The binder covers a continuous patch on the target, a HicB-family antitoxin from Methylophaga; such antitoxins neutralize a partner toxin. One part of the patch is a strand, G35 to Y39, whose backbone can pair with a strand from another protein. Beside it, a helix running from L48 to R64 offers I56 and F57 as greasy ground, with E49, K52 and R64 supplying charge. Further along lies a mixed region where I22 and M24 sit among the acids E21, E23, E28 and D41 and the base R26. Every structure and every outcome described here is computed, not measured in a lab.

Target sequence: MSKYNVMNVGGYKAVVKYDPEIEMFRGEFVGLNGGADFYADDTGGLKLEAMKSLQIFLDSCRKRGIKPTKQFSGRFNVRISPSLHERLAITAESKGISINRLVEDVLDERVRA

Starting binder, 65 residues: NPPDSYIIWVTVYRDADGKLERRVVEKPRFGSSEDEDELQKEAFKRRVRRENIEILKEIKRERRQ

Co-folded model of the target and the binder:
Amino acid sequence: MSKYNVMNVGGYKAVVKYDPEIEMFRGEFVGLNGGADFYADDTGGLKLEAMKSLQIFLDSCRKRGIKPTKQFSGRFNVRISPSLHERLAITAESKGISINRLVEDVLDERVRA
Amino acid sequence: NPPDSYIIWVTVYRDADGKLERRVVEKPRFGSSEDEDELQKEAFKRRVRRENIEILKEIKRERRQ
Repeated sequence: MSKYNVMNVGGYKAVVKYDPEIEMFRGEFVGLNGGADFYADDTGGLKLEAMKSLQIFLDSCRKRGIKPTKQFSGRFNVRISPSLHERLAITAESKGISINRLVEDVLDERVRA
Repeated sequence: NPPDSYIIWVTVYRDADGKLERRVVEKPRFGSSEDEDELQKEAFKRRVRRENIEILKEIKRERRQ
């Protein structure tokens, strides 16, 4: 089971988890070109604290001319075992598709939007 | 400097009066590649998170006394 919640704030997403060590919720925005976190004693204060941190982040980005969200090219590097690489190549050939397409199909299924 | 030469973090800190405040940390990007830049960003985020937790523990401890 998931140990955290996702919340939407001002068009941005944040993940939230309760931290029993500090007896507070901690939230962190995802997908930012940078970062912003926030803390609240209870669920009632989460949105207010999230909005405060987000607004300061956006204002700072605007001041510096920085785009607030990451730009994703769709290209990245991974390192995998030689045996997995071989299995991917064989599987892709048996299906008549590229390794790139096979990997995209598998990852898309695994991380569903 | 170009707009993409800075990374902005909004986080917490304890001011001179002991009050919890938000601060903006602006950091020049480092790294000859995107992989190195992402590693440095993740390390920075972990350090900031650890520091915030310690601050909040101190505040909670003080309030219990």

The starting binder lays its first strand along the target's G35–Y39 strand, where I8 and V10 make backbone hydrogen bonds. Its second strand reaches the target helix through R22 and E26. Its long helix crosses the mixed region, with K45, K57, K60 and R64 facing target acids and I53 and L56 facing I22 and M24. This is the first lead.

Step 1 combines I7N/V48Y/R64H, and predicted affinity is lower, so the lead stays. In the lead, I7 only grazes the target's G34, V48 has no steady contact, and R64 forms a salt bridge with the target's E23. The model cannot place the new binder with confidence, so the new contacts are unknown. Histidine usually carries less positive charge than arginine, which may weaken the pairing with E23, but the three mutations cannot be separated.

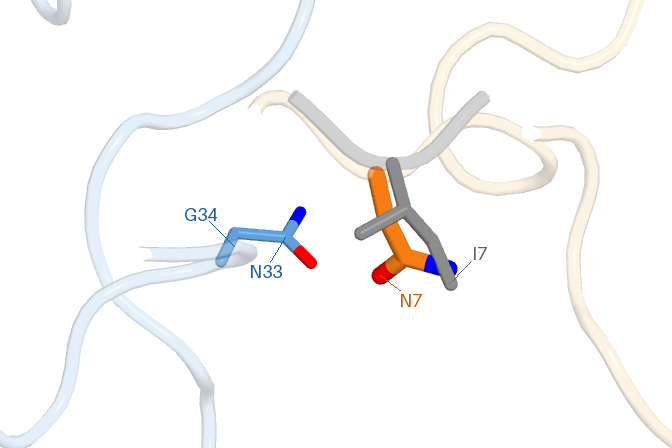
I7N in close-up, with the old side chain in gray, the new one in orange and the target's N33 and G34 in blue. Throughout, dashed lines are the polar contacts of just the one model drawn; the text goes by what most predictions agree on, which may be fewer bonds.

Step 2 brings in I8N/K45L/N52R, which together are predicted to destabilize the complex severely; the lead is kept. I8 packs against F57, S60, C61, R64 and I66 of the target while its backbone bonds to G35. K45 pairs with the target's E28, and N52 hydrogen-bonds to D37 and Y39. No reliable placement emerges for the mutant. Putting polar asparagine into I8's greasy contact is a likely problem, though the other two changes may share the blame.

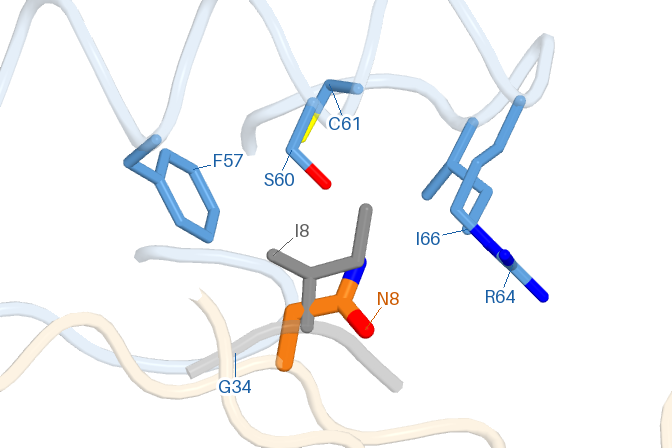
I8N in close-up, with the target's G34, F57, S60, C61, R64 and I66.

Step 3 tests R29Q/N52K/R64Q, and the combination is expected to reduce affinity, leaving the lead in place. Before the change, R29 hydrogen-bonds to the target's N33, N52 to D37 and Y39, and R64 pairs with E23. The mutant's pose is too uncertain to show what replaces them. Neutral glutamine at 64 cannot form that salt bridge, which may be part of the cost.

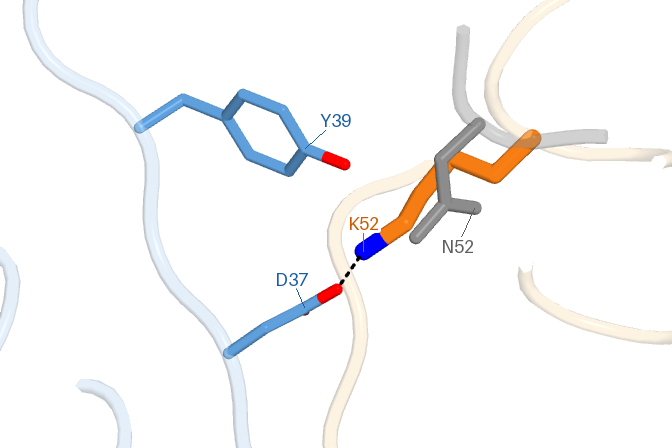
N52K in close-up, with the target's D37 and Y39.

Step 4 tries R29N/N52H/K60F. It scores below the current lead in predicted binding, and the lead carries on. Here K60 matters as well as R29 and N52: it packs on the target's M24 and forms a salt bridge with D41. The new arrangement is again unresolved. Phenylalanine has no charge to offer D41, a plausible but unisolated reason for the loss.

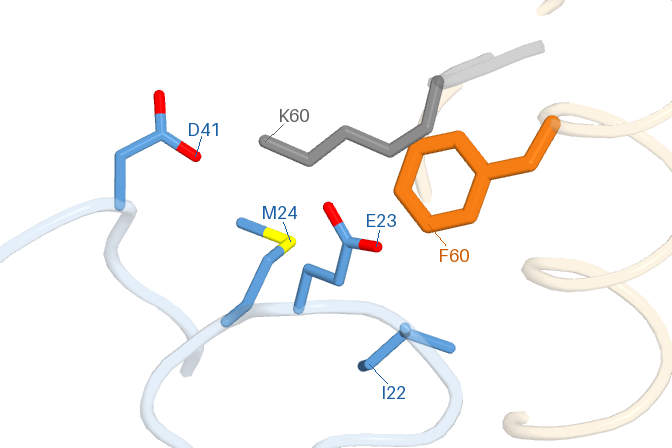
K60F in close-up, with the target's I22, E23, M24 and D41.

Step 5 is a single mutation, I53T, and predicted affinity is essentially unchanged; the lead is not replaced. On the binder's helix, I53 packs on the target's I22, whereas T53 hydrogen-bonds to R26. Nearby, R49 gains a salt bridge with E28 while N52 loses its hydrogen bond to D37. A polar contact seems to make up for the greasy one.

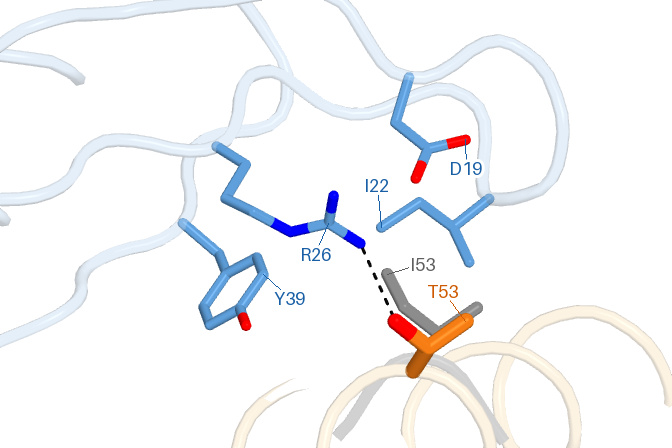
I53T in close-up, with the target's D19, I22, R26 and Y39.

Step 6 makes K57L, with no clear change in the modelled interaction, so the same lead continues. K57 packs on the target's E21 and forms a salt bridge with it; L57 packs on E21 and I22 instead. Elsewhere, R49 gains a salt bridge with E28, but V10 loses its backbone bond with D37 and N52 its hydrogen bond there. Leucine's greasy contact with I22 may offset the lost charge pair.

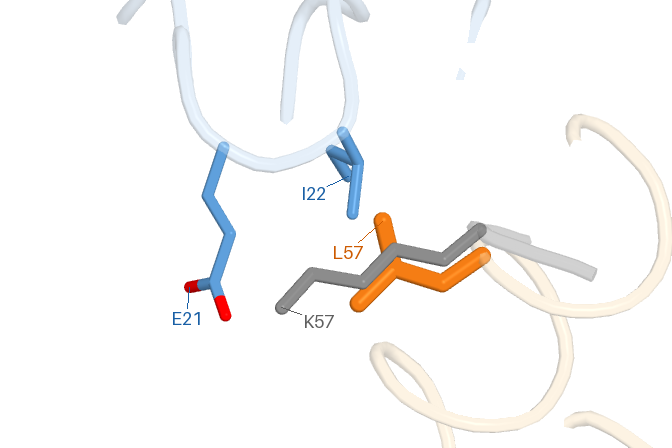
K57L in close-up, with the target's E21 and I22.

Step 7 swaps a greasy side chain for a polar one, L56Q, and the complex is predicted to be about as stable as before. The lead does not change. L56 packs on the target's I22, M24 and Y39, while Q56 merely brushes I22. The contacts alone would suggest a loss, and they do not explain why none is predicted.

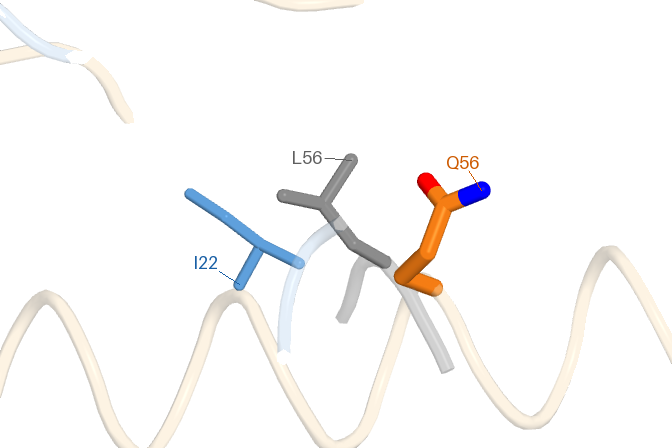
L56Q in close-up, with the old binder laid onto the new pose and the target's I22 shown.

Step 8 is D4H, near the start of the binder, and it scores level with the lead in predicted affinity, which therefore stands. D4 makes only slight contact with the target's N33, and H4 makes none that lasts. With so little contact at stake, a neutral result is unsurprising.

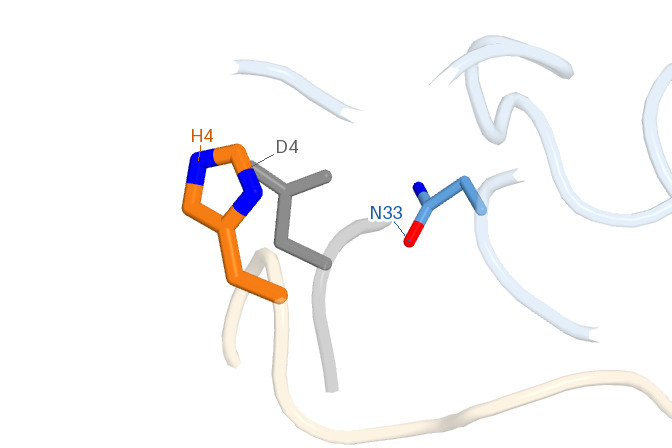
D4H in close-up, with the target's N33.

Step 9 introduces E26L, and predicted affinity barely moves; the lead remains. On the second strand, E26 forms a salt bridge with the target's R64. L26 packs against the same residue, and the binder's E34 gains a hydrogen bond to S73. Packing along the arginine's side chain may compensate for the missing charge.

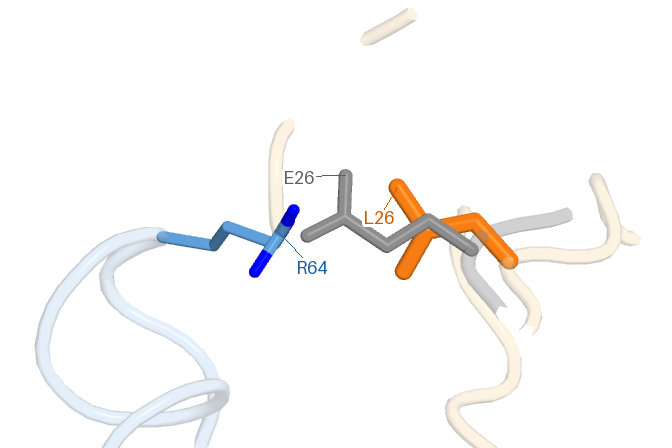
E26L in close-up, with the target's R64.

Step 10 replaces a loop residue, R29Y, and the modelled interaction is neither clearly stronger nor weaker, so the lead holds. R29's hydrogen bond to the target's N33 disappears and Y29 finds no steady partner. K41 now bonds to N33, and Y6 to R64, while R22 loses its bond to the backbone of E49 and E38 its salt bridge with K70. These gains and losses appear to balance.

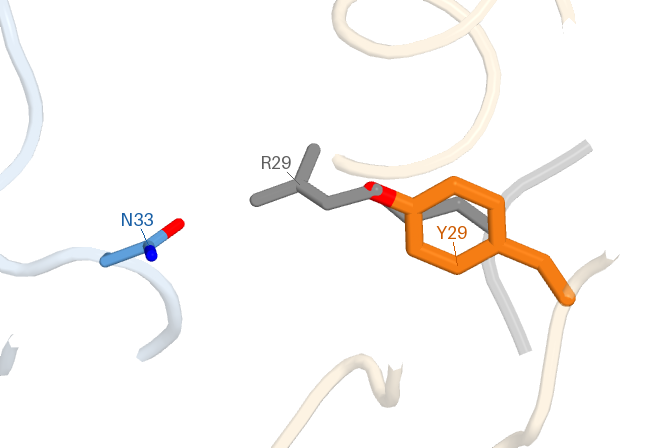
R29Y in close-up, with the target's N33.

Step 11 joins E26R/K60V/R64L, and the trio is predicted to destabilize the complex; the lead is unchanged. R26 still packs on the target's R64 but now sets positive charge beside positive charge. V60 packs on I22 and gives up the salt bridge with D41, and L64 loses R64's pairing with E23. All three mutations abandon a favorable charge pair, which probably contributes, though their shares are unknown.

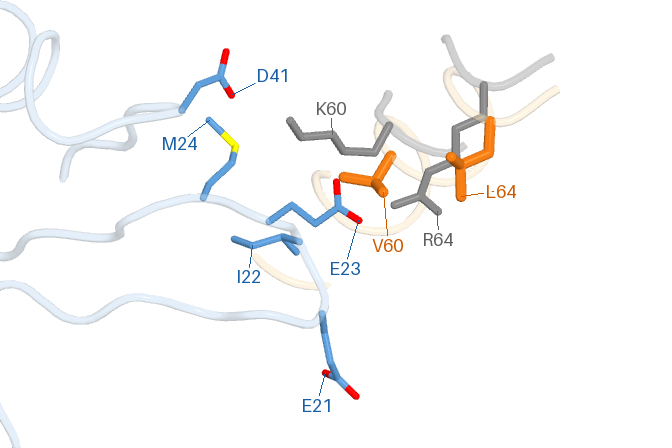
K60V and R64L in close-up, with the target's E21, I22, E23, M24 and D41.

Step 12 tests P3S/W9R/R49E, which is expected to reduce affinity and is not carried forward. P3 just touches the target's G65 and I66, W9 packs on G34 and G35, and R49 packs on R26 despite their matching charges. The mutant has no trustworthy placement. Losing the tryptophan's broad aromatic surface may hurt, but that remains a guess within a triple change.

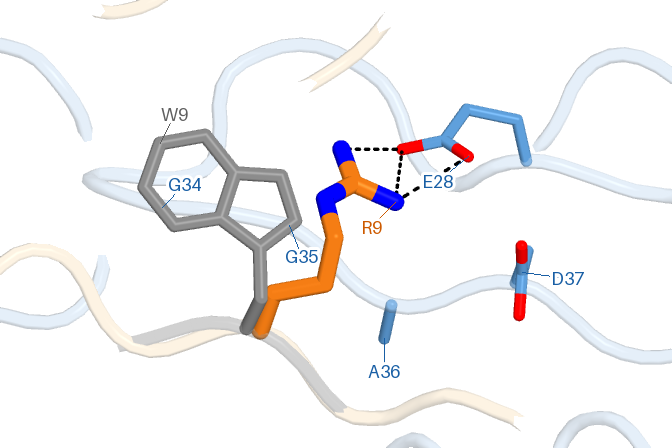
W9R in close-up, with the target's E28, G34, G35, A36 and D37.

Step 13 makes R22H, and predicted affinity is higher: this becomes the current lead. R22 has a salt bridge with the target's E49 but sits close to the positive K52. H22 keeps a hydrogen bond to E49 and packing on K52, S53 and I56, and adds contact with F38. Easing the repulsion from K52 may outweigh the lost salt bridge.

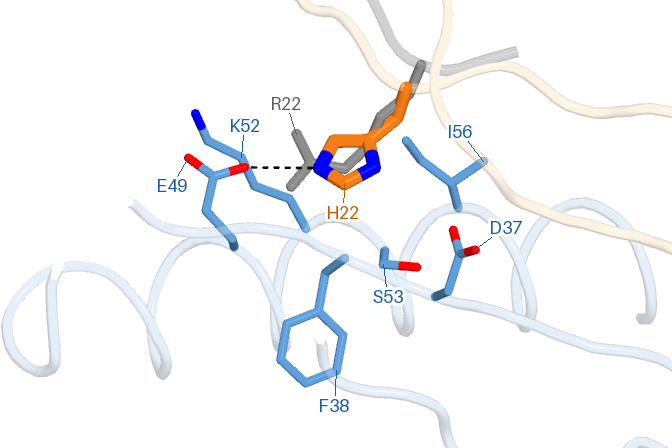
R22H in close-up, with the target's D37, F38, E49, K52, S53 and I56.

Step 14 adds V24I to that lead, and the modelled interaction gets weaker, so the R22H design is retained. V24 only skims the target's I56 and S60, while I24 packs properly on I56. W9 also gains contact with E28 and D37, but K45 loses its salt bridge with E28. That loss may matter, yet the contacts give no clear account of the result.

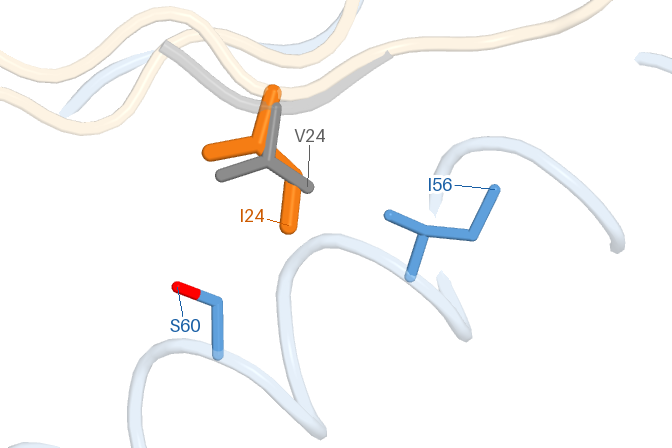
V24I in close-up, with the target's I56 and S60.

Step 15 applies V10Y/V24L/K57R, and the set scores below the lead in predicted affinity; R22H stays in front. V10 makes backbone bonds with the target's G35 and D37, which Y10 loses, along with packing on A36 and F57. L24 shifts its slight contact to R64, and R57 keeps the salt bridge with E21. Tyrosine's bulk may disturb the strand pairing, though V24L could also contribute.

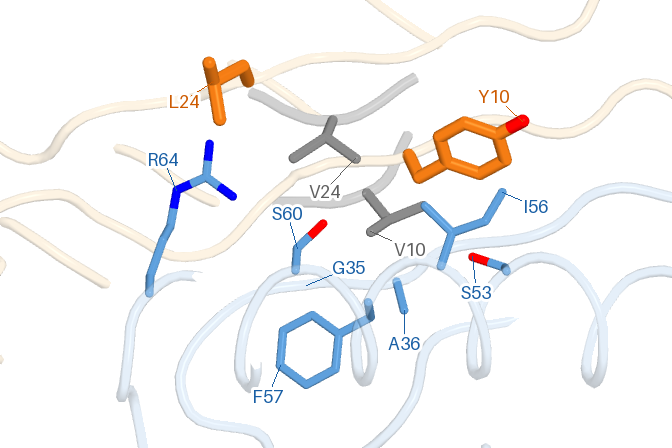
V10Y and V24L in close-up, with the target's G35, A36, S53, I56, F57, S60 and R64.

Step 16 is D35E, a swap of one acid for another, and no real difference in affinity is predicted. The lead is untouched. D35 hydrogen-bonds to and packs on the target's N77, and E35 has no steady contact. This contact at the edge seems to add little.

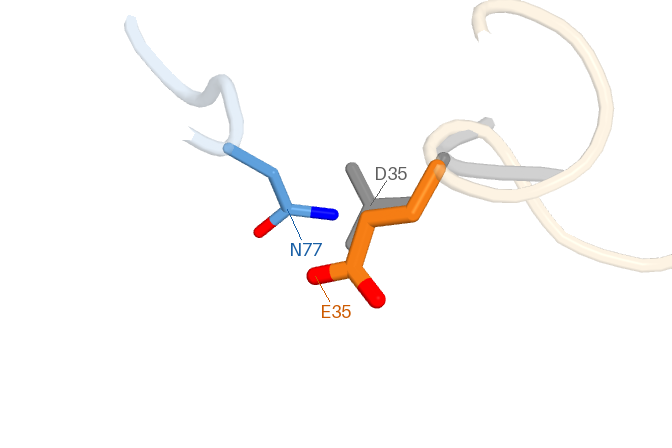
D35E in close-up, with the target's N77.

Step 17 combines Y6I/V24I/R49I, and the complex is predicted to be far more stable, so all three mutations join R22H in a new lead. I6 packs on the target's I66 as well as R64, and I24 packs on I56. I49 still packs on R26, now without the like charge. W9 gains a hydrogen bond to D37 and packing on E28 and D37. Removing the repulsion at R26 may help, but the gain belongs to the set, especially as V24I alone did poorly.

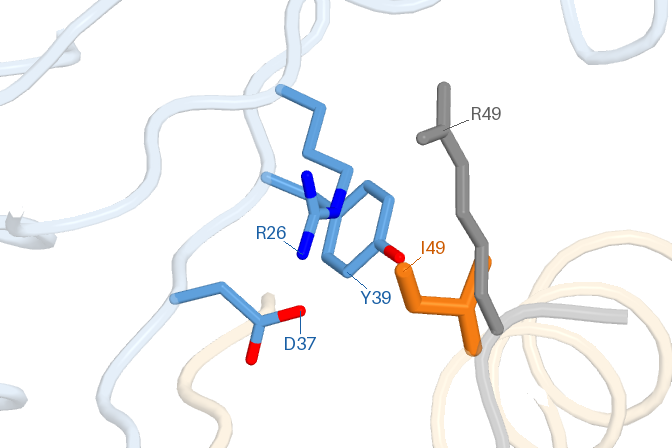
R49I in close-up, with the target's R26, D37 and Y39.

Step 18 takes that lead and makes I6Y/E34D/K41F, with predicted affinity holding about level; the lead is kept. Y6 retains packing on the target's R64 but loses I66. D34 has no steady contact, and F41 packs on G34. E38 meanwhile loses its salt bridge with K70. F41's new packing may offset some losses, and the result gives no sign that isoleucine at 6 is essential.

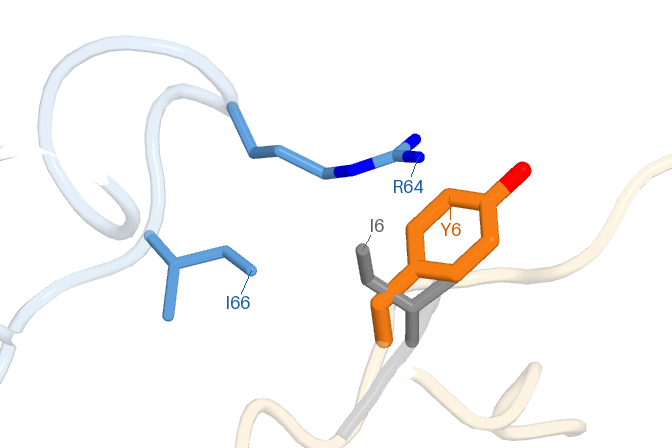
I6Y in close-up, with the target's R64 and I66.

Step 19 tries V12L/E26A/L56I, and predicted affinity is far lower, so the lead survives. V12 makes backbone bonds with the target's D37 and Y39 and packs on E49, K52 and S53; L12 keeps only packing on Y39. A26 loses the salt bridge with R64, while I56 still packs on M24 and Y39 and adds I22. The lost strand pairing is a likely contributor, though V12L was not tested alone.

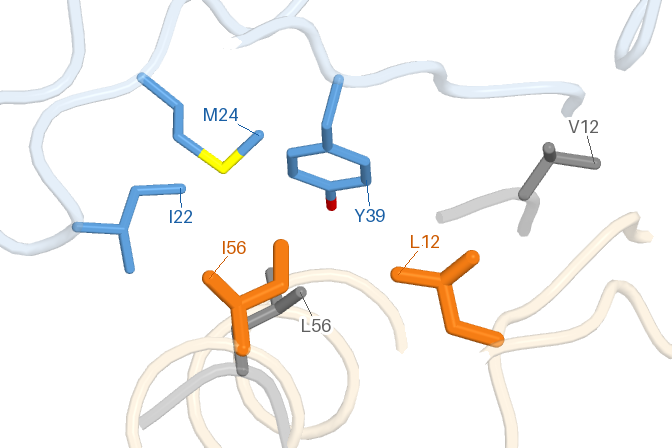
V12L and L56I in close-up, with the old binder laid onto the new pose and the target's I22, M24 and Y39 shown.

The overall best is therefore the step 17 design, carrying Y6I, R22H, V24I and R49I, with predicted affinity far above the start.

Final binder: NPPDSIIIWVTVYRDADGKLEHRIVEKPRFGSSEDEDELQKEAFKRRVIRENIEILKEIKRERRQ

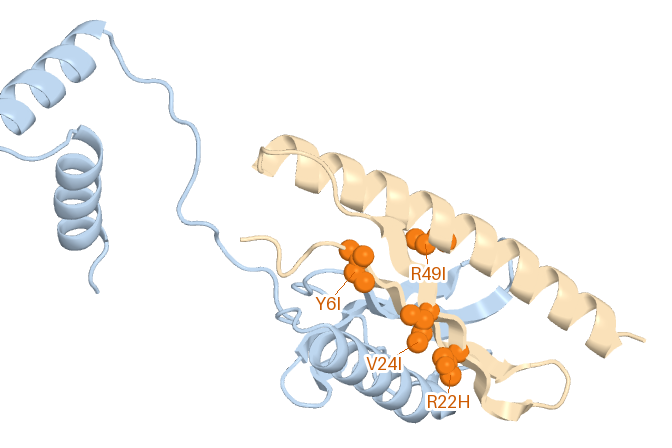
The whole final complex, with the target in pale blue, the binder in pale orange and the side chains that differ from the start as orange spheres.

What this target wants, as far as the predictions go, is first a well-paired strand. Binder positions 8, 10 and 12 line up with the target's G35, D37 and Y39 through their backbones, and their side chains favor compact, greasy residues: isoleucine at 8, valine at 10 and 12. Asparagine at 8, tyrosine at 10 and leucine at 12 all appear in losing combinations, so they are best avoided, though none was isolated. Tryptophan at 9 suits the ground around G34, G35 and D37.

Facing the target helix, position 22 has the clearest lesson: histidine is favored over arginine near E49 and K52. Isoleucine at 24 depends on its surroundings, failing alone but belonging to the best set. Position 26 accepts glutamate or leucine beside R64; a second arginine there is a risk.

On the binder's helix, the predictions favor keeping lysine at 60 for D41 and arginine at 64 for E23, since their replacements occur only in losing groups. The same caution covers asparagine at 52, near Y39. An uncharged, greasy residue at 49 fits beside R26 in the best design. Positions 53, 56 and 57 are more forgiving, as are 4, 29 and 35 in their single tests. The broad advice is to protect the strand pairing, match the target's acids with positive charge, and avoid crowding its K52, R26 and R64 with more of the same.